A loop lysine of the target, the transcriptional coactivator p15 (PC4) C-terminal domain-containing protein from unclassified Elusimicrobiota, meets the starting nanobody through a salt bridge, a hydrogen bond and side-chain packing. The rest of the site mixes basic residues and tyrosines with an acidic patch. All structures and changes in binding described here are computed predictions, not measurements.

Target sequence: MAGAREFKPLKEIGTLPISDSSELKFYVDEYKGYKYGSVRTFVKGDNYSGPTKSGVTMNPAILEGLIGALAKLPKEPAALEEKELGRFPKRMGIELVLRITIFKDATGIDLREWVEDRDYKGWSKKGVRIPYKELPKALDFFKEMQGLVAK

Starting nanobody: EVQLLESGGGLVQPGGSLRLSCAASGFTFSLYDMSWVRQAPGKGPEWVSGIEDVGSFTLYADSVKGRFTISRDNSKNTLYLQMNSLRAEDTAVYYCARDLISASGLGGDYDYRGQGTLVTVSS

Predicted structure:
Amino acid sequence: MAGAREFKPLKEIGTLPISDSSELKFYVDEYKGYKYGSVRTFVKGDNYSGPTKSGVTMNPAILEGLIGALAKLPKEPAALEEKELGRFPKRMGIELVLRITIFKDATGIDLREWVEDRDYKGWSKKGVRIPYKELPKALDFFKEMQGLVAK
Amino acid sequence: EVQLLESGGGLVQPGGSLRLSCAASGFTFSLYDMSWVRQAPGKGPEWVSGIEDVGSFTLYADSVKGRFTISRDNSKNTLYLQMNSLRAEDTAVYYCARDLISASGLGGDYDYRGQGTLVTVSS
Repeated sequence: MAGAREFKPLKEIGTLPISDSSELKFYVDEYKGYKYGSVRTFVKGDNYSGPTKSGVTMNPAILEGLIGALAKLPKEPAALEEKELGRFPKRMGIELVLRITIFKDATGIDLREWVEDRDYKGWSKKGVRIPYKELPKALDFFKEMQGLVAK
Repeated sequence: EVQLLESGGGLVQPGGSLRLSCAASGFTFSLYDMSWVRQAPGKGPEWVSGIEDVGSFTLYADSVKGRFTISRDNSKNTLYLQMNSLRAEDTAVYYCARDLISASGLGGDYDYRGQGTLVTVSS
């Protein structure tokens, strides 16, 4: 079901503003009997308001690895360069990749799928970028998410 | 080789229903988001609906929300579109399409599509 009117996760955890018309939502949902965490870009526009394809889902093993890598990051982004912090297998042909990225002099945390298949090898549209200044909030949200998907 | 074979089109009266199917082969179906795209006579292509690779997330164009339902069965390599409350403006050739993995936004960018199946909604 598309659109914000039909958004009914098992648990909404929190949001981070990205722009005047977009935000990241952190939540837990269920599919085919398994709980999973999500972080996803939602937009508010004149002709559409709701979720977008820009998002990732995470199982418990991914959440554990992600939280561990994020917890090692410094509070201040000073002197950070773009680098890969970890790769987390999701399923055959897909890895969730955690990176530090710099865009227009702003440091961010990129969480994005890498796909490797016969016909495609590269980055996926399924990803989000978290502003580095939001790291403490994002980490708290991921920890709450982890507790909820573990039961 | 990638193959996408649509079926289920036909002639139907306004208010009627049809279910389209798309048989996929030649690629790992479960790795790809999929879409339905339609093209009415004399018009350009219009994205209709999209579905995530494992099926947990779906998107719909405003013109079809509440009337159409996209689904997939990865064990059968098949994509579906259930079309209810059909209107004359739904008349088009409907194509099953494999989404570009790198494309952003809601949908409409694809690297392969099928030959299409014609849906005619007429009284």

Residues are numbered sequentially along each chain, not by an antibody scheme, and all edits are to the binder.

## Mutant 1: G107Y

G107Y places an aromatic ring in CDR3, where glycine only grazes target K53. Predicted affinity is essentially unchanged, and the starting design remains the incumbent. The tyrosine rests against K53 while binder L59 loses its contact there, so one interaction may simply replace another.

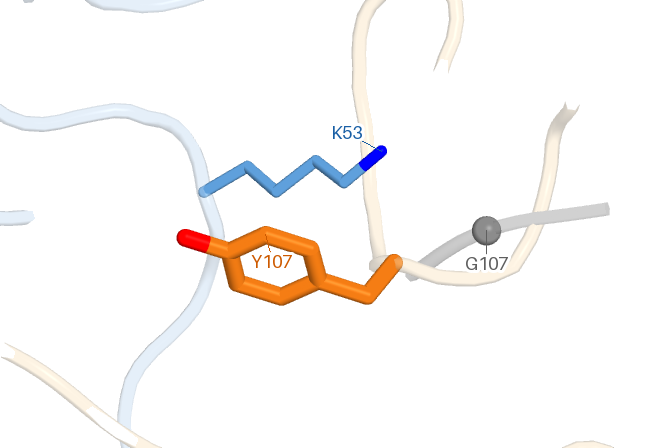
G107Y beside target K53, with the old residue in gray, the new in orange and the target in blue. Dashes in these pictures mark polar contacts in a single prediction; some don't hold up in repeat predictions, and the text doesn't count them.

## Mutant 2: A103G and G107P

A103G and G107P alter CDR3 residues that brush target K125 and K53, respectively. Predicted affinity rises sharply, and this mutant becomes the incumbent. P107 lies against target Y48, which binder L106 releases, while target K53 gains a backbone hydrogen bond with binder G105 and packing from binder D33. Binder R98 loses its salt bridge to target D119. A flexible glycine and a rigid proline may together seat the loop better, but their contributions cannot be separated.

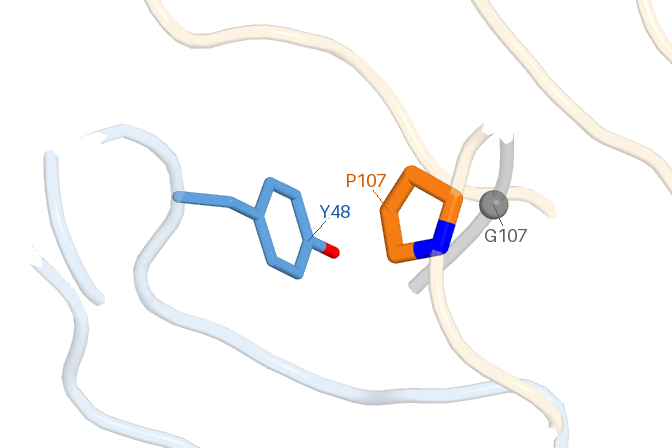
G107P and target Y48, with the old binder laid onto the new pose.

## Mutant 3: S56F and G105S

S56F enlarges a CDR2 serine lying against target Y31 and Y36, and G105S alters the CDR3 glycine bonded to the backbone of target K53. The modelled interaction gets weaker. F56 additionally reaches target T57 and S105 hydrogen-bonds to target S54, but binder D33 loses its contact with K53 and its salt bridge to target K125. Either edit could be responsible, and neither is kept.

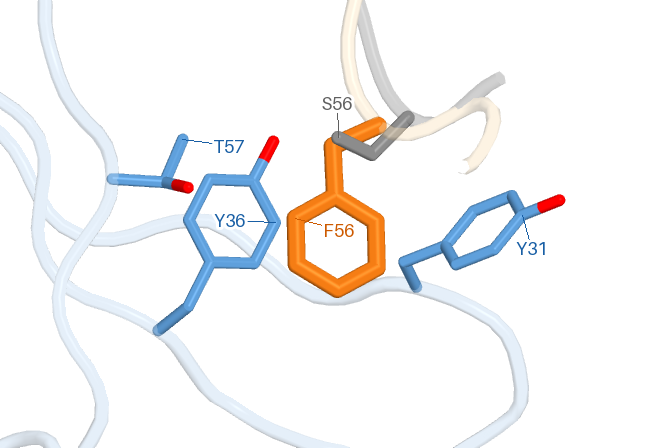
S56F with target Y31, Y36 and T57.

## Mutant 4: F57L and L59I

In CDR2, F57L changes a residue touching target R40 and P51, and L59I one touching target T52 and K53. Predicted affinity is higher, and both edits are carried forward. L57 keeps the same partners, while I59 retains only K53. No new contact explains the gain, although the pair of aliphatic side chains may fit this surface more comfortably.

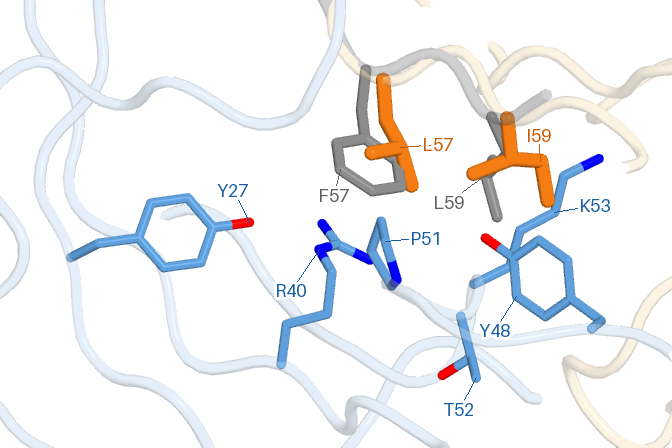
F57L and L59I among target Y27, R40, Y48, P51, T52 and K53.

## Mutant 5: Y32K and D53T

Y32K replaces a CDR1 tyrosine in marginal contact with target Y120, and D53T removes a CDR2 carboxylate paired with target R91 and K126. Predicted affinity falls steeply, so the incumbent stands. K32 forms salt bridges with target D117 and D119, but T53 offers only a hydrogen bond to R91, and binder E52 separates from target R40. Lost charge pairing with the basic surface is a plausible cause, though the lysine may also contribute.

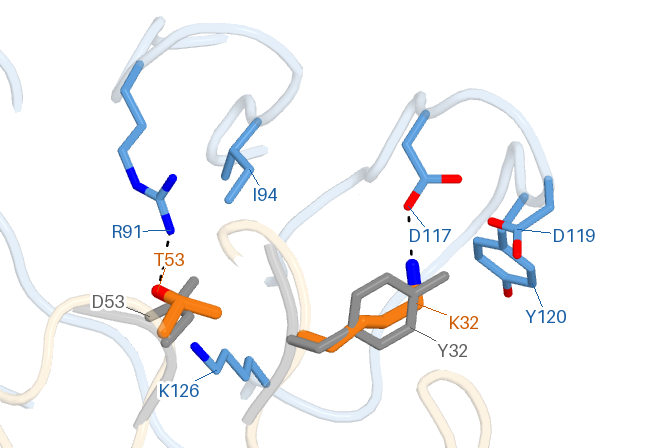
D53T and Y32K with target R91, I94, D117, D119, Y120 and K126.

## Mutant 6: S56R

S56R puts a long cationic side chain in place of the serine against target Y31 and Y36. The modelled interaction holds about level, and the edit is not retained. Arginine keeps both tyrosine contacts and hydrogen-bonds to target T57. The position appears to have room, but the new bond may only repay the cost of ordering a flexible side chain.

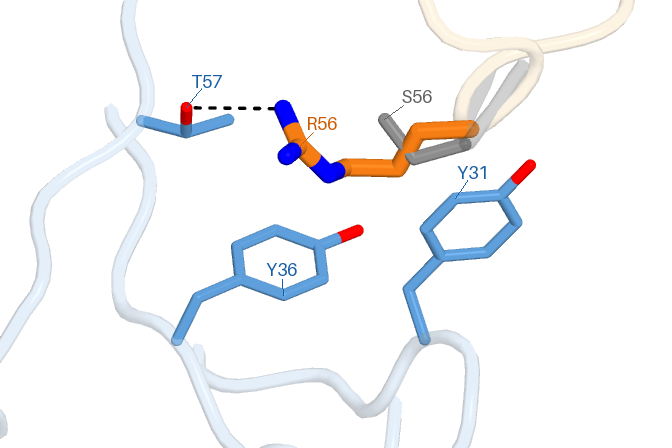
S56R with target Y31, Y36 and T57.

## Mutant 7: G105D

G105D adds an acidic side chain where the CDR3 backbone pairs with that of target K53. Predicted affinity is lower than the incumbent's. D105 preserves that bond, contacts target T52 and hydrogen-bonds to target S54. However, binder D33 loses target K125, binder I59 loses K53, and binder I101 loses its hydrogen bond to target S124. Accommodating the side chain seems to disturb the wider interface.

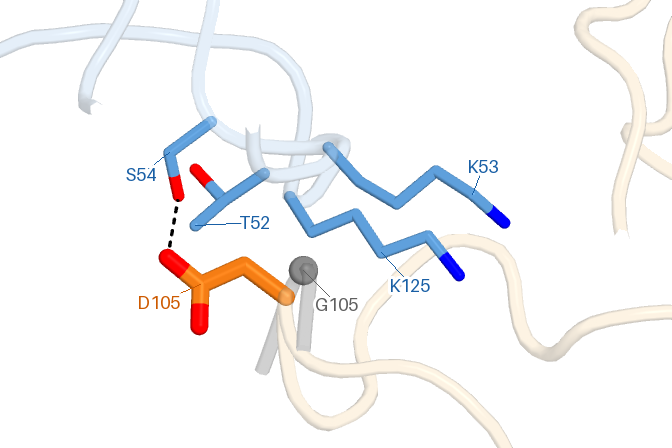
G105D with target T52, K53, S54 and K125.

## Mutant 8: S35R and G103E

S35R in CDR1 and G103E in CDR3 add charge to small residues that skim target K53 and K125, respectively. The modelled interaction gets much weaker, and both are dropped. R35 sits near the like-charged K125, E103 forms no salt bridge, and binder D33 and E52 lose theirs to target K125 and K126. Repulsion, a distorted CDR3 or both could account for this.

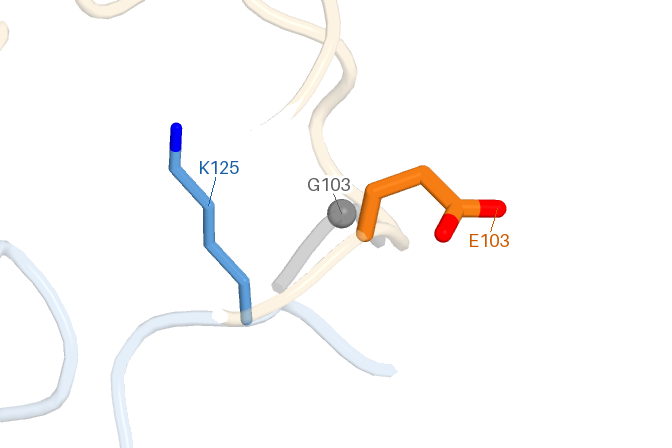
G103E near target K125.

## Mutant 9: T28N and Y32K

T28N changes the CDR1 threonine hydrogen-bonded to target D117, and Y32K again replaces the tyrosine at the edge of target Y120. Predicted affinity falls, leaving the incumbent in place. N28 finds no stable partner, while K32 pairs with D117. Both mutants containing K32 lose the hydrogen bond from position 28, suggesting that a new salt bridge is a poor trade here, although neither isolates the lysine.

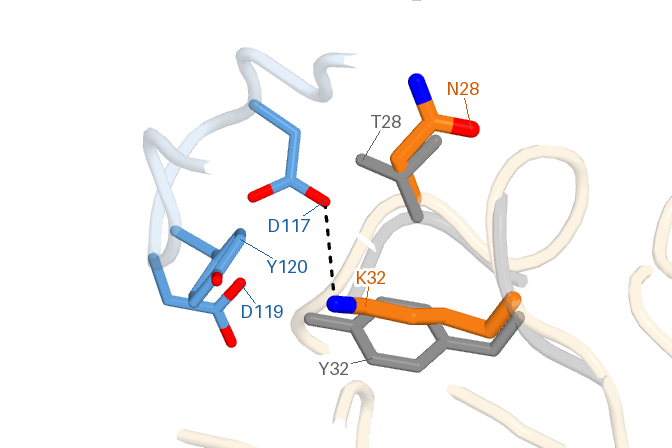
Y32K and T28N with target D117, D119 and Y120.

## Mutant 10: G105F

G105F introduces a large nonpolar ring at the glycine bonded to target K53. The result is a weaker modelled interaction. F105 keeps the backbone bond and lies against target T52 and S54, but binder D33, I101 and S104 lose polar links to target K125, S124 and S54, respectively. Since acidic and aromatic replacements both fare poorly, as does serine in a paired edit, this position probably favors having no side chain.

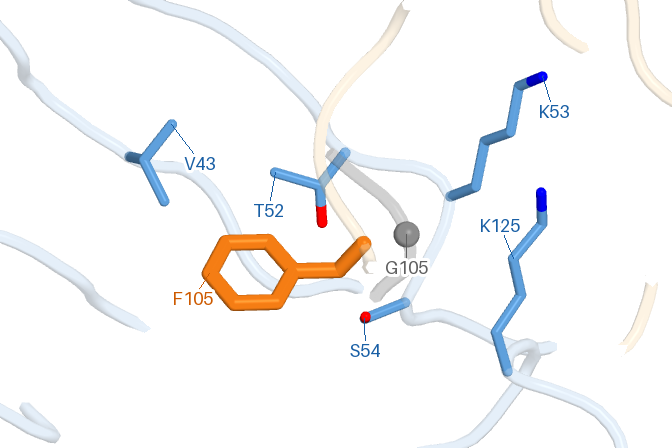
G105F with target V43, T52, K53, S54 and K125.

## Mutant 11: S102F and G103E

S102F replaces a CDR3 serine loosely adjoining target Y120, W123 and K125, and G103E replaces its neighbor, also near K125. Predicted affinity is far lower than the incumbent's. Neither new residue engages the target steadily, and the salt bridges from binder D33 to K125 and binder E52 to target K126 disappear. Both mutants with E103 share these losses, which implicates the glutamate without isolating it.

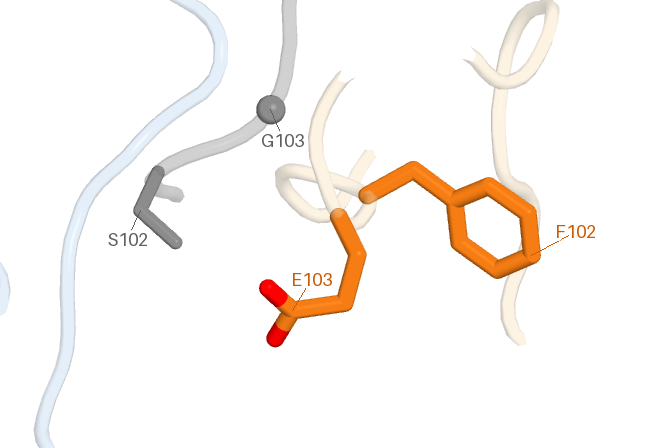
S102F and G103E, with the old binder laid onto the new pose and no target residue close enough to draw.

## Mutant 12: L100P

L100P alters a CDR3 residue whose backbone hydrogen-bonds to target K125. The modelled interaction gets stronger, making this the new incumbent. P100 keeps that bond, and binder D53 loses its salt bridge to target K126, so the contacts do not explain the gain. Proline may hold the loop nearer its bound shape.

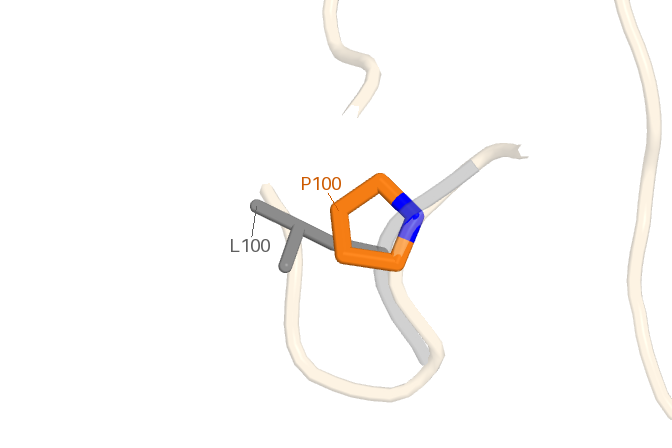
L100P, with no target residue close enough to draw.

## Mutant 13: I101M and P107Q

I101M changes the CDR3 isoleucine nestled among target V115, Y120 and S124, and P107Q replaces the proline against target Y48. Predicted affinity falls, and neither edit is kept. Both new residues retain their packing partners, but position 101 loses its hydrogen bond to S124, and binder Y60 leaves target A4. Greater flexibility at either position may be the cost.

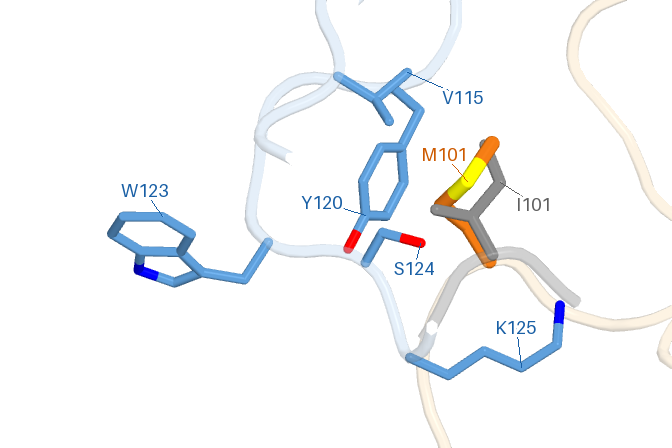
I101M with target V115, Y120, W123, S124 and K125.

## Mutant 14: I59Y and I101Y

I59Y replaces the isoleucine against target P51 and K53, and I101Y the one against target V115, Y120 and S124. Relative to the incumbent, the modelled interaction gets far weaker. Y59 exchanges K53 for target T52, and Y101 loses S124. Binder D33 switches a salt bridge from target K125 to K53, while binder M34 loses its hydrogen bond to K53. One or both rings may be too bulky.

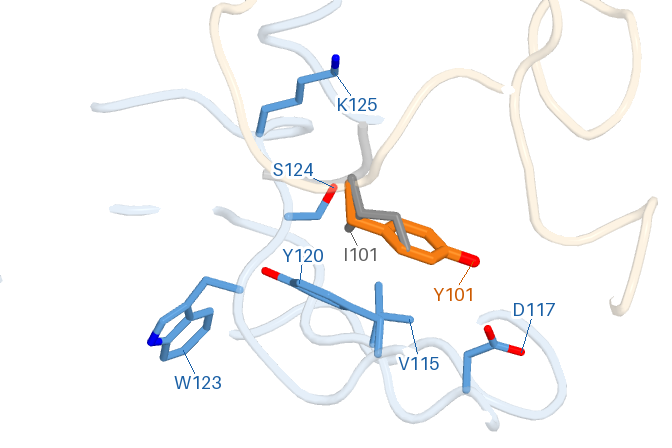
I101Y with target V115, D117, Y120, W123, S124 and K125.

## Mutant 15: I59Y and I101P

I59Y and I101P change the same isoleucines, which contact the target around P51 and V115, respectively. Predicted affinity is much lower, and the incumbent is retained. P101 still touches target Y120 and bonds to the backbone of target K125, but loses target V115 and S124. The rearrangement around target K53 recurs, pointing to the shared Y59, though reduced packing at 101 may also matter.

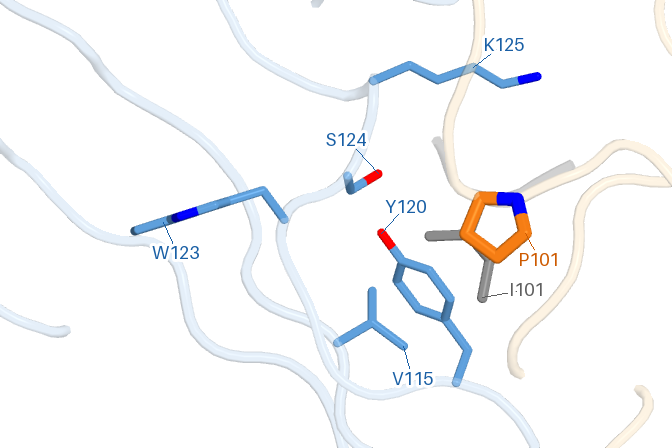
I101P with target V115, Y120, W123, S124 and K125.

## Final design and target preferences

Mutant 12 is the best design overall. It carries F57L, L59I, L100P, A103G and G107P, with a confidently modelled interface and much higher predicted affinity than the start.

Final sequence: EVQLLESGGGLVQPGGSLRLSCAASGFTFSLYDMSWVRQAPGKGPEWVSGIEDVGSLTIYADSVKGRFTISRDNSKNTLYLQMNSLRAEDTAVYYCARDPISGSGLPGDYDYRGQGTLVTVSS

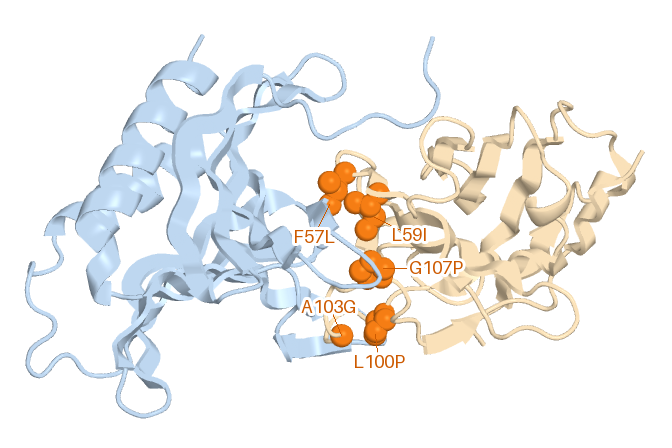
The final complex, with the target in pale blue, the binder in pale orange and side chains that differ from the start as orange spheres.

The predictions favor an acidic binder face against the target's basic residues: binder D33 pairs with K125 and K126, E52 with R40 and K126, D53 with R91, and D99 with K53. They also favor branched aliphatic side chains at binder positions 57, 59 and 101, and a hydrogen bond from binder T28 to target D117. CDR3 bonds through its backbone to target K53 and K125, and does best with prolines at 100 and 107 and glycines at 103 and 105, although only the preferences at 100 and 105 rest on single edits. Binder position 56 accepts serine or arginine.

The predictions disfavor side chains at binder position 105 and, on the evidence of paired edits, tyrosine at 59, glutamate at 103, positive charge at 32 or 35, and replacement of D53 or I101. Added local contacts are not worth losing the salt bridge from binder D33 to target K125, whose loss consistently accompanies lower predicted affinity.